# Side chains at a minibinder interface with 6-carboxy-5,6,7,8-tetrahydropterin synthase

The target is 6-carboxy-5,6,7,8-tetrahydropterin synthase from Pseudomonadota.

Target sequence: MFELSQTFAFDAAHTLKRQVSPEEAAGSRRIHGHTYTAEVIVRGERQADSGMVVDLAELRAVIAGIRNQLDHHFLDEVAGLGAPTLENLCVFIHERARQQIPQVSAVVVSRAAGDRCEYRPGPDHGAAA

Starting binder sequence: GEESMREILDIPKDSKFFERLREQFEVLDIERMNGTYFLRVMDKDGNEYRVMVHMDDDGDILSVRVYDIKTGVTRERRR

In silico complex, binder last:
């Protein structure tokens, strides 16, 4: 079994909906901009004909499409994301990458100050019996 | 609603864009991240919108996107 990965960065903003400042709970919702780094991890065996687990050019194209949905956005506007947490970013990216590349096994999202979330669902995540 | 979103999107995408936006809407907050300005604005009825102004490397506006936080509707217009 091999693991391959590609990283991408995006700039996005949000407001702190669940953060309650004791002195400014009413109405003061500052914009919080972050640069995020995401890593999309694929796992599998080499294909006999190509020697590749996946074509990395194809993975890059899939990633570019996902990046376009996040970069330069308020995360509030991103349909299907939910609350703008690292966890939800991981799930969002994983679901969309896996739709096109079934070998996607994990996603890591991080931002400054060492905040990091890794999402590694099982091989058949989301499948119903 | 849709009228306010249309008003924002109809503002000419030139060097006076932000000046005109401030004339028609109250700017509650503004933040720049690289090539994008992120704004919170309010119309006369107290409805809030999220506005994203994407700029090229020369500082020219490429596109404006508006998100109505009450309805969840997003509209975008390119230069």
């Amino acid at each position: 079994m091999f693991e391959l990965s590609q990283t991408f960065a995006f700039d996005a903003a949000h407001t702190l909906k669940r953060q309650v400042s004791p002195e400014e709970a009413a109405g003061s919702r500052r914009i919080h901009g972050h640069t995020y780094t995401a890593e999309v991890i694929v796992r599998g065996e080499r294909q006999a004909d190509s020697g590749m687990v996946v074509d990395l050019a194809e993975l890059r194209a899939v990633i570019a499409g996902i990046r376009n949905q996040l970069d330069h956005h308020f995360l509030d506007e991103v349909a299907g994301l939910g609350a703008p947490t690292l966890e939800n970013l991981c799930v969002f990216i994983h679901e969309r990458a896996r739709q096109q590349i079934p070998q996607v096994s994990a996603v890591v999202v991080s931002r400054a100050a060492g905040d990091r979330c890794e999402y590694r669902p099982g091989p058949d995540h989301g499948a119903a019996a | 609603g849709e009228e306010s979103m249309r008003e924002i999107l109809d503002i000419p995408k030139d060097s006076k864009f932000f000046e005109r936006l401030r004339e028609q809407f109250e700017v509650l907050d503004i933040e720049r991240m690289n090539g994008t300005y992120f704004l919170r604005v309010m119309d006369k009825d107290g409805n809030e919108y999220r506005v994203m102004v994407h700029m090229d490397d020369d500082g020219d506006i490429l596109s404006v996107r508006v998100y109505d936080i009450k309805t969840g509707v997003t509209r975008e217009r390119r230069r």

All structures and binding outcomes here are computational predictions, and none has been measured.

## Around target I31, H72 and E77

What happens if we change D to Y at position 29, where the binder's first strand rests against target I31 and hydrogen bonds to its backbone? Predicted affinity is far lower than for the starting design, our current lead. The mutant cannot be placed reliably on the target, so we can only infer that a bulky ring is a poor substitute for a short hydrogen bond acceptor.

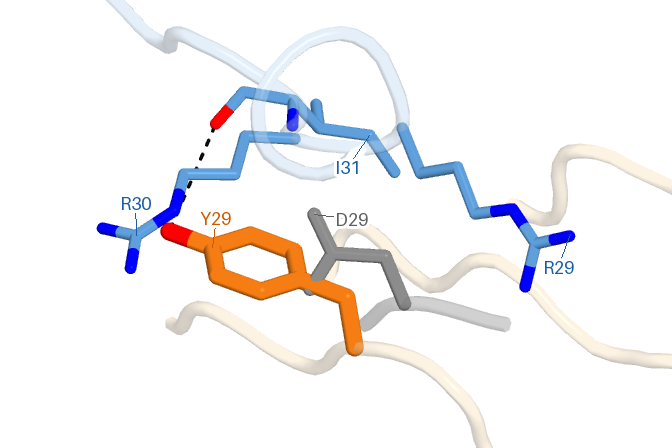
D to Y at binder position 29 near target R29, R30 and I31, with the old side chain in gray, the new one in orange and target residues in blue. Dashes in these pictures mark polar contacts in a single prediction; a bond that most other predictions lack is treated as absent in the text.

How about R to Y at position 65, on the fourth strand, where arginine hydrogen bonds to the backbone of target H72 and lies against H73? The change is predicted to impair binding. No trustworthy bound structure emerges, but a rigid tyrosine probably cannot reproduce the reach and bonding geometry of arginine.

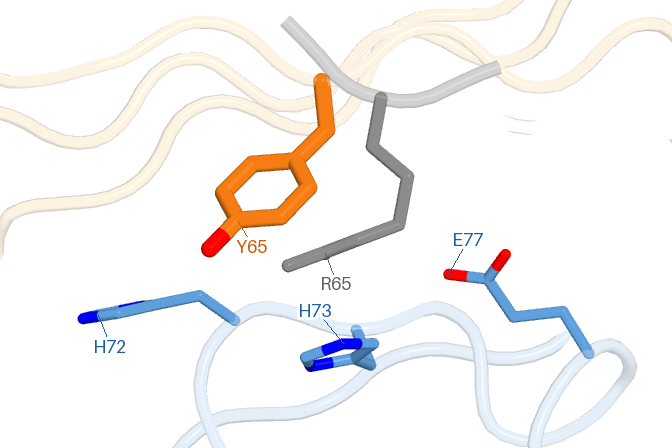
R to Y at binder position 65, with target H72, H73 and E77.

On the same strand, binder Y67 leans on target E77, so what follows from Y to L at position 67? The modelled interface deteriorates. The mutant's placement is uncertain, though a branched hydrocarbon may be an awkward neighbor for the charged glutamate.

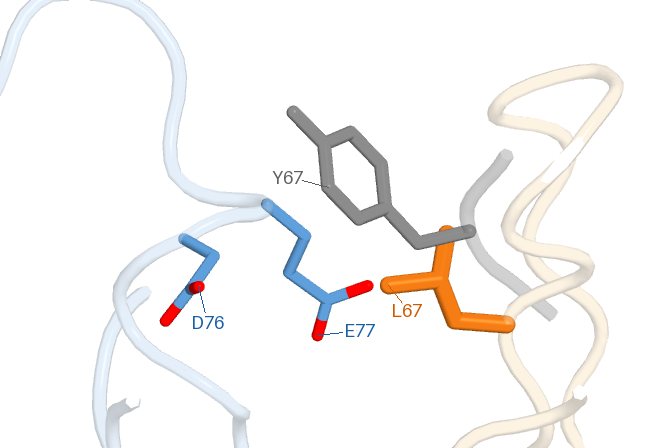
Y to L at binder position 67, beside target D76 and E77.

Does T to S at position 74 matter, given that this fifth-strand threonine only grazes target E77? Predicted affinity stays about the same. Serine forms a hydrogen bond to E77, perhaps worth little because water can offer both groups similar bonds.

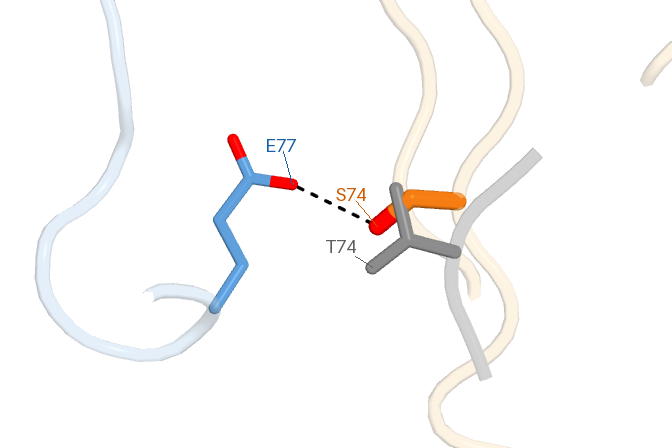
T to S at binder position 74, beside target E77.

And T to S at position 36, on the second strand, where threonine both touches and hydrogen bonds to target H72? This is predicted to be harmless, and the starting design remains the current lead. Serine keeps the hydrogen bond but loses the packing, while binder M52 loses contact with target F74. The threonine's methyl group seems dispensable.

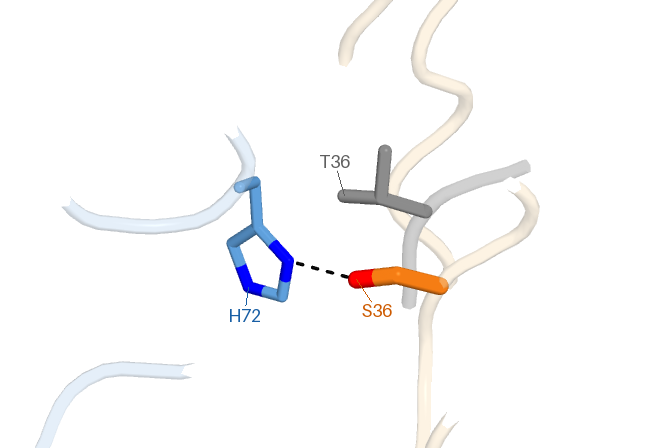
T to S at binder position 36, beside target H72.

## Along the target stretch from R29 to T35

Binder M33, on the first strand, lies over target G33 and H34. What would you expect from M to V at position 33? Predicted affinity is far higher, and this mutant becomes the current lead. Valine keeps both contacts and adds target D11. Its compact, branched shape favors strands, and it probably fits this surface with less flexibility to give up than methionine.

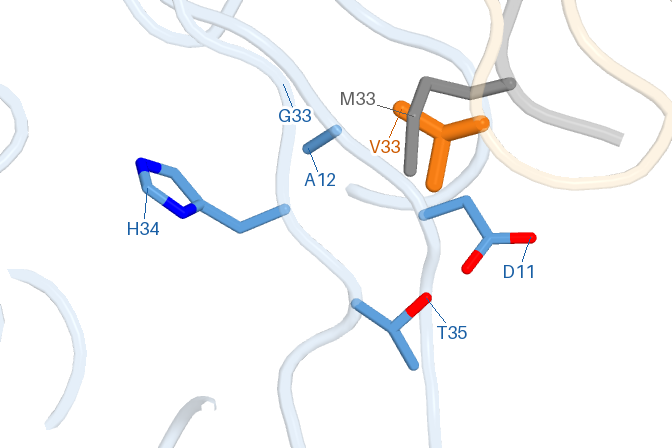
M to V at binder position 33, among target D11, A12, G33, H34 and T35.

With that valine against target D11, G33 and H34, what does V to N at position 33 do? The modelled interface deteriorates sharply, so valine stays. There is no dependable bound arrangement to inspect. Since the residues are similar in size, asparagine's polarity or its weaker preference for strands is the likely cause.

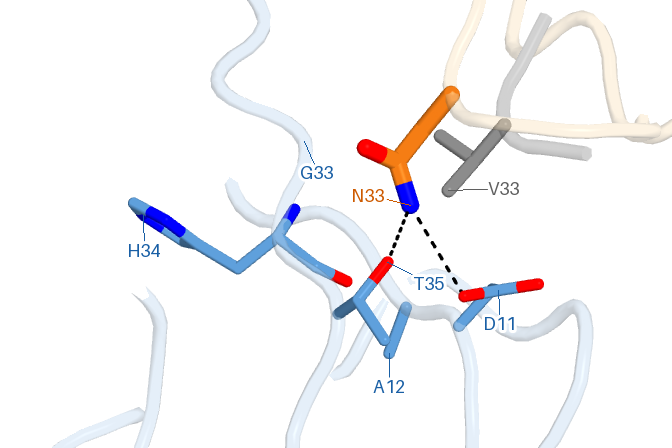
V to N at binder position 33, among target D11, A12, G33, H34 and T35.

On the second strand, binder R40 hydrogen bonds to the backbone of target R29 and contacts both R29 and I31. How does R to V at position 40 fare? It is predicted to improve binding greatly and joins V33 in the current lead. Valine touches only target I31; binder R50 also loses a hydrogen bond to target T15, and binder M52 its contact with target F74. These losses do not explain the gain. Possibly it helps to remove a positive charge near target R29 and R30, or to steady the strand.

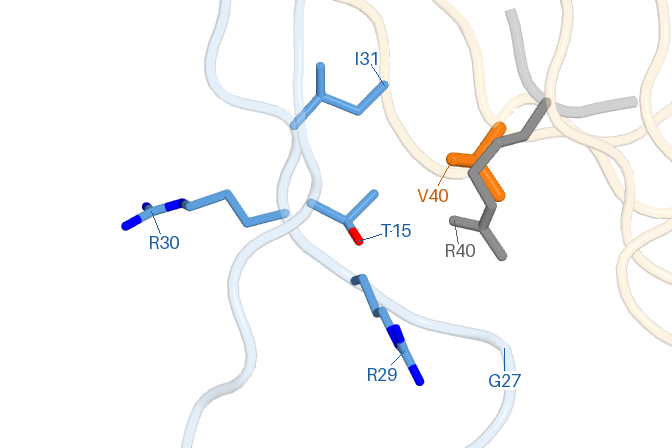
R to V at binder position 40, with target T15, G27, R29, R30 and I31.

What about E to Q at position 48, a third-strand site that just brushes target G27? Predicted affinity hardly moves, and glutamate is kept. Glutamine touches and hydrogen bonds to target R29, and binder R50 gains contact with target E77. These additions may merely offset the loss of a negative charge near an arginine-bearing loop.

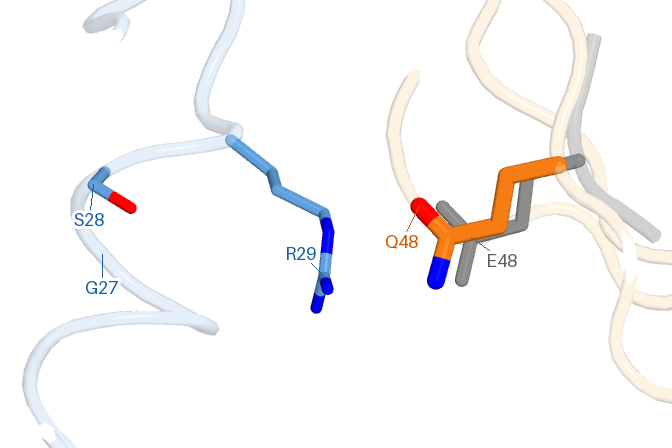
E to Q at binder position 48, with target G27, S28 and R29.

## Facing the target stretch from H72 to E77

In the current lead, M52 on the third strand rests on target H72. What comes of M to A at position 52? The change is predicted to be harmless, though it is not carried forward. Alanine only skims target H72 and F74, which suggests that the long methionine contributes little.

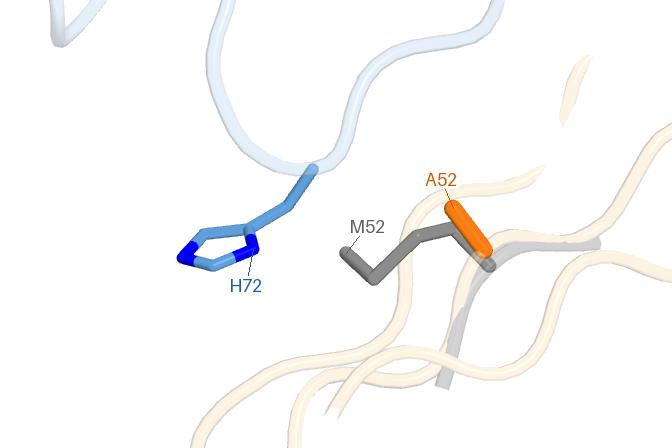
M to A at binder position 52, beside target H72.

What if we make T to Y at position 36, replacing the threonine that touches and hydrogen bonds to target H72? Predicted affinity is lower. Tyrosine contacts target D11 and H72 but lacks the hydrogen bond. Binder H54 also loses its bond and packing with H72, and binder N34 its bond to target T35. Since serine is tolerated here, the large ring probably crowds a polar network suited to a small hydroxyl side chain.

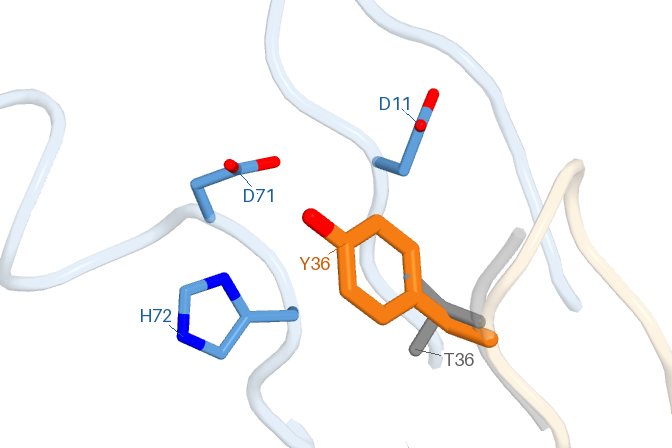
T to Y at binder position 36, with target D11, D71 and H72.

Where does Y to G at position 67 take us, removing the ring that lies against target E77? The modelled interface improves, and the current lead now carries V33, V40 and G67. Glycine scarcely reaches E77, but binder D29 gains packing and a backbone hydrogen bond with target R30, and binder E48 forms a salt bridge to that arginine. Removing the side chain may let the binder settle toward R30. Leucine, tried in an earlier background, would still leave bulk here.

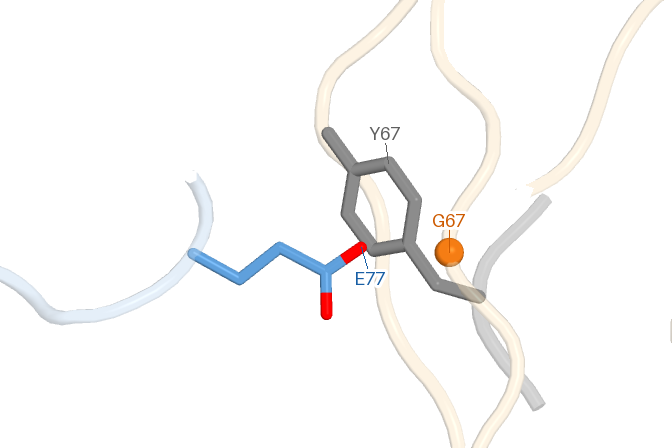
Y to G at binder position 67, beside target E77.

## Across the binder's sheet

Binder D29 now touches target R30 and I31 and hydrogen bonds to the backbone of each. What is the effect of D to V at position 29? It is predicted to be harmful. Valine contacts target R29 and I31 but makes neither bond. Binder E48 switches its salt bridge from target R30 to R29, binder E31 loses its bond to the backbone of target G33, and binder R50 stops packing against target T15. Together with the tyrosine mutant, this suggests that aspartate's bonds hold the strand in position.

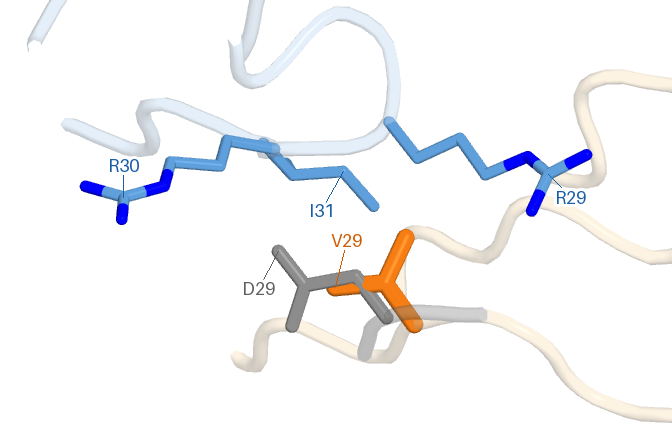
D to V at binder position 29, with target R29, R30 and I31.

With binder T74 now resting against target E77, how would you judge T to K at position 74? Predicted affinity is lower. Although opposite charges could pair, lysine finds no lasting contact with the target. It may be too long and mobile to fill the place of a compact residue.

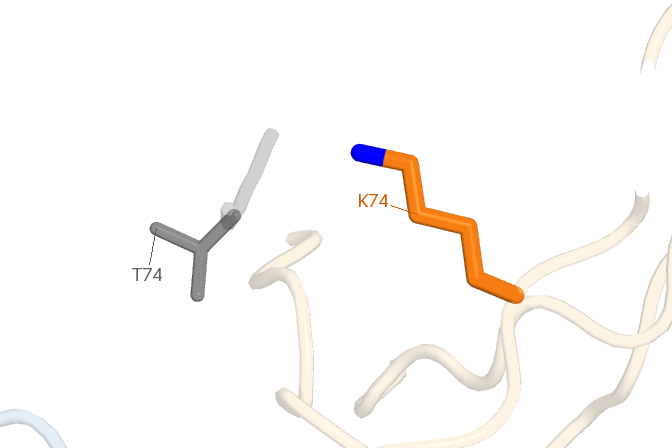
T to K at binder position 74, with the old binder overlaid on the new pose and no target residue near enough to draw.

What does V to K at position 33 bring, where valine now meets target D11, G33, H34 and T35? It is predicted to impair binding severely. Lysine keeps the contacts with D11, G33 and H34 and hydrogen bonds to the G33 backbone, but it leaves T35, as does the hydrogen bond from binder N34. As with asparagine, a polar group seems costly where a compact nonpolar one fits.

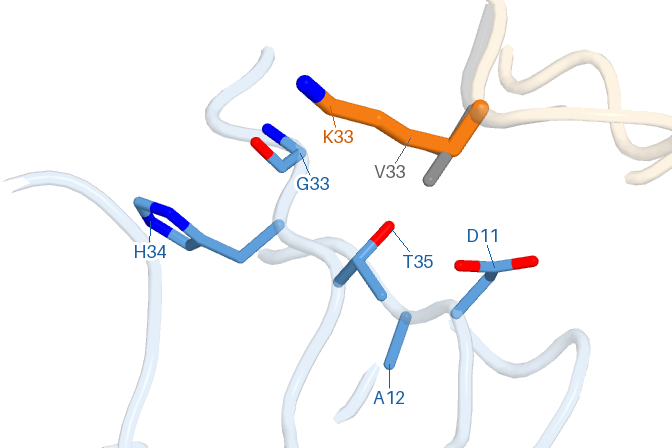
V to K at binder position 33, among target D11, A12, G33, H34 and T35.

Binder E31, on the first strand, forms a salt bridge with target R29, touches target I31 and H32, and hydrogen bonds to the backbone of target G33. How much does E to Q at position 31 matter? Predicted affinity is essentially unchanged, and the current lead stands. Glutamine loses the salt bridge, lies against target I31 and G33, and keeps the backbone bond. That bond may count for more than the charge.

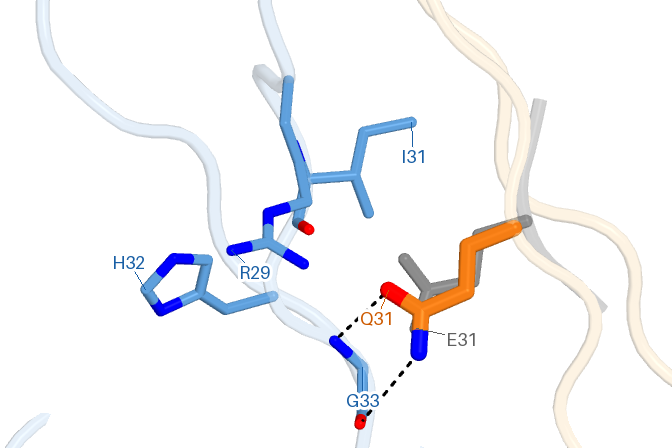
E to Q at binder position 31, with target R29, I31, H32 and G33.

And M to E at position 42, on the second strand, where methionine has no consistent partner on the target? The change is predicted to be neutral and is not kept. Glutamate finds no regular partner either, so this position probably lies outside the working interface.

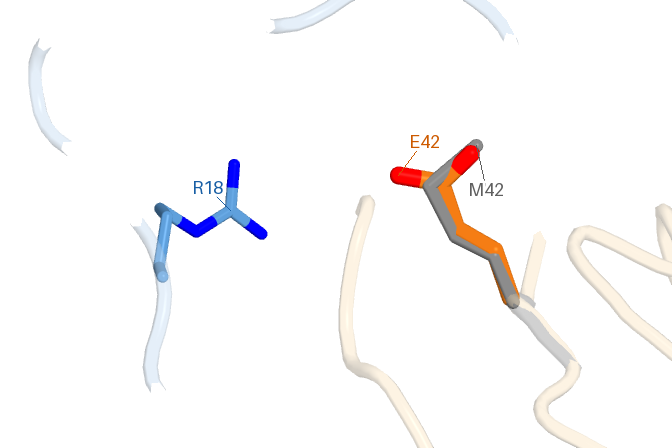
M to E at binder position 42, with target R18.

What happens with T to I at position 74, again replacing the threonine against target E77? The modelled interface neither improves nor deteriorates appreciably, and threonine stays. Isoleucine preserves the contact. Serine, threonine and isoleucine can all reach E77 while lysine does not, so fit appears more important than a hydroxyl group.

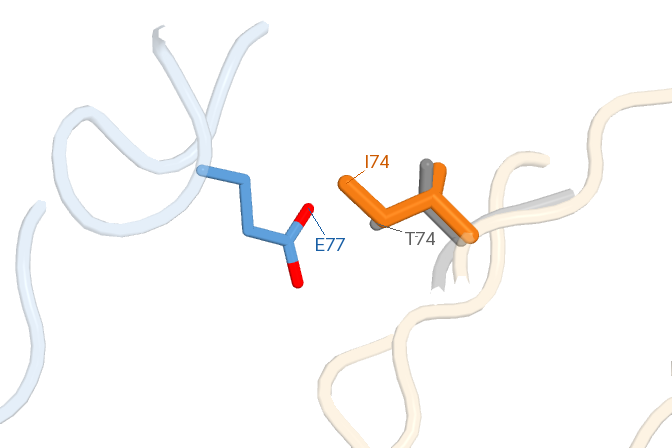
T to I at binder position 74, beside target E77.

How does the binder respond to R to D at position 65, where arginine still bonds to the backbone of target H72 and touches H73? Predicted affinity is much lower. Aspartate holds no persistent contact, and binder T74 parts from target E77, although binder M52 regains target F74. Aspartate is short and cannot donate arginine's hydrogen bond. Repulsion from E77 may add to the cost.

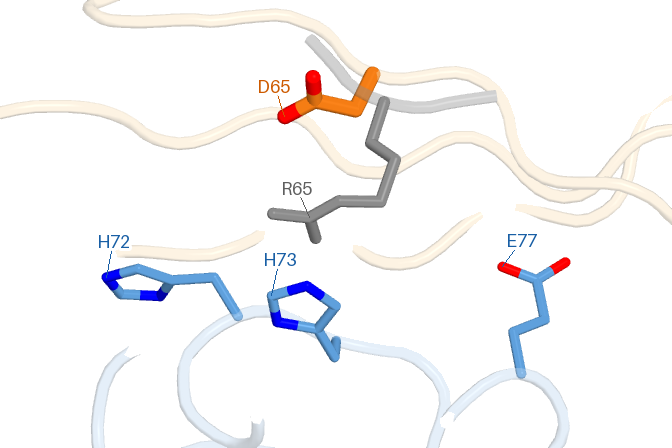
R to D at binder position 65, with target H72, H73 and E77.

## What the target wants from a binder

The best design combines M to V at position 33, R to V at position 40 and Y to G at position 67. Its interface is modelled with confidence, and its predicted affinity is far higher than that of the starting design.

Final binder sequence: GEESMREILDIPKDSKFFERLREQFEVLDIERVNGTYFLVVMDKDGNEYRVMVHMDDDGDILSVRVGDIKTGVTRERRR

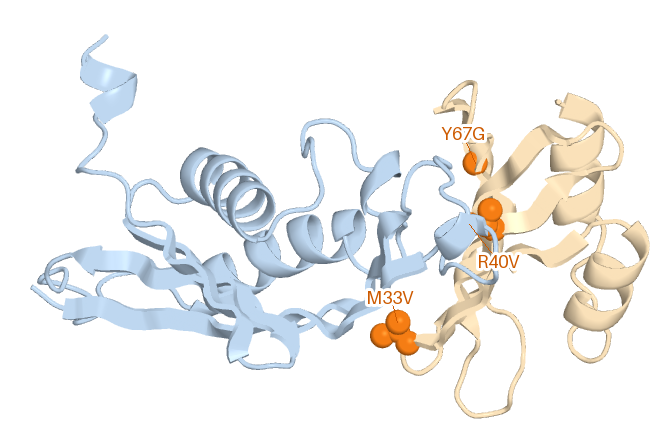
The whole final complex, with the target in pale blue, the binder in pale orange and side chains that differ from the start as orange spheres.

The predictions favor compact, nonpolar valines at binder position 33, against target D11 and G33 to T35, and at position 40, against target R30 and I31. At position 67, facing target E77, they favor glycine. They also favor side chains that hydrogen bond to the target's backbone: aspartate at binder position 29, glutamate or glutamine at 31, and arginine at 65. Position 36 suits a small hydroxyl side chain directed at target H72.

In the final model, binder F38 lies across target A12, A13, I31 and H72 to F74, and binder R50 forms salt bridges with target D76 and E77. Binder N34 bonds to target D11 and T35, and binder H54 to target H72. No mutant changes these residues, so their importance is inferred from contacts alone.

Binder positions 42, 48 and 52 tolerate the changes tried, and 74 accepts serine or isoleucine. The predictions argue against tyrosine or valine at 29, asparagine or lysine at 33, a large ring at 36, arginine at 40, tyrosine or aspartate at 65, leucine at 67 and lysine at 74. Overall, they favor a close fit with the key backbone bonds intact over simply adding contacts.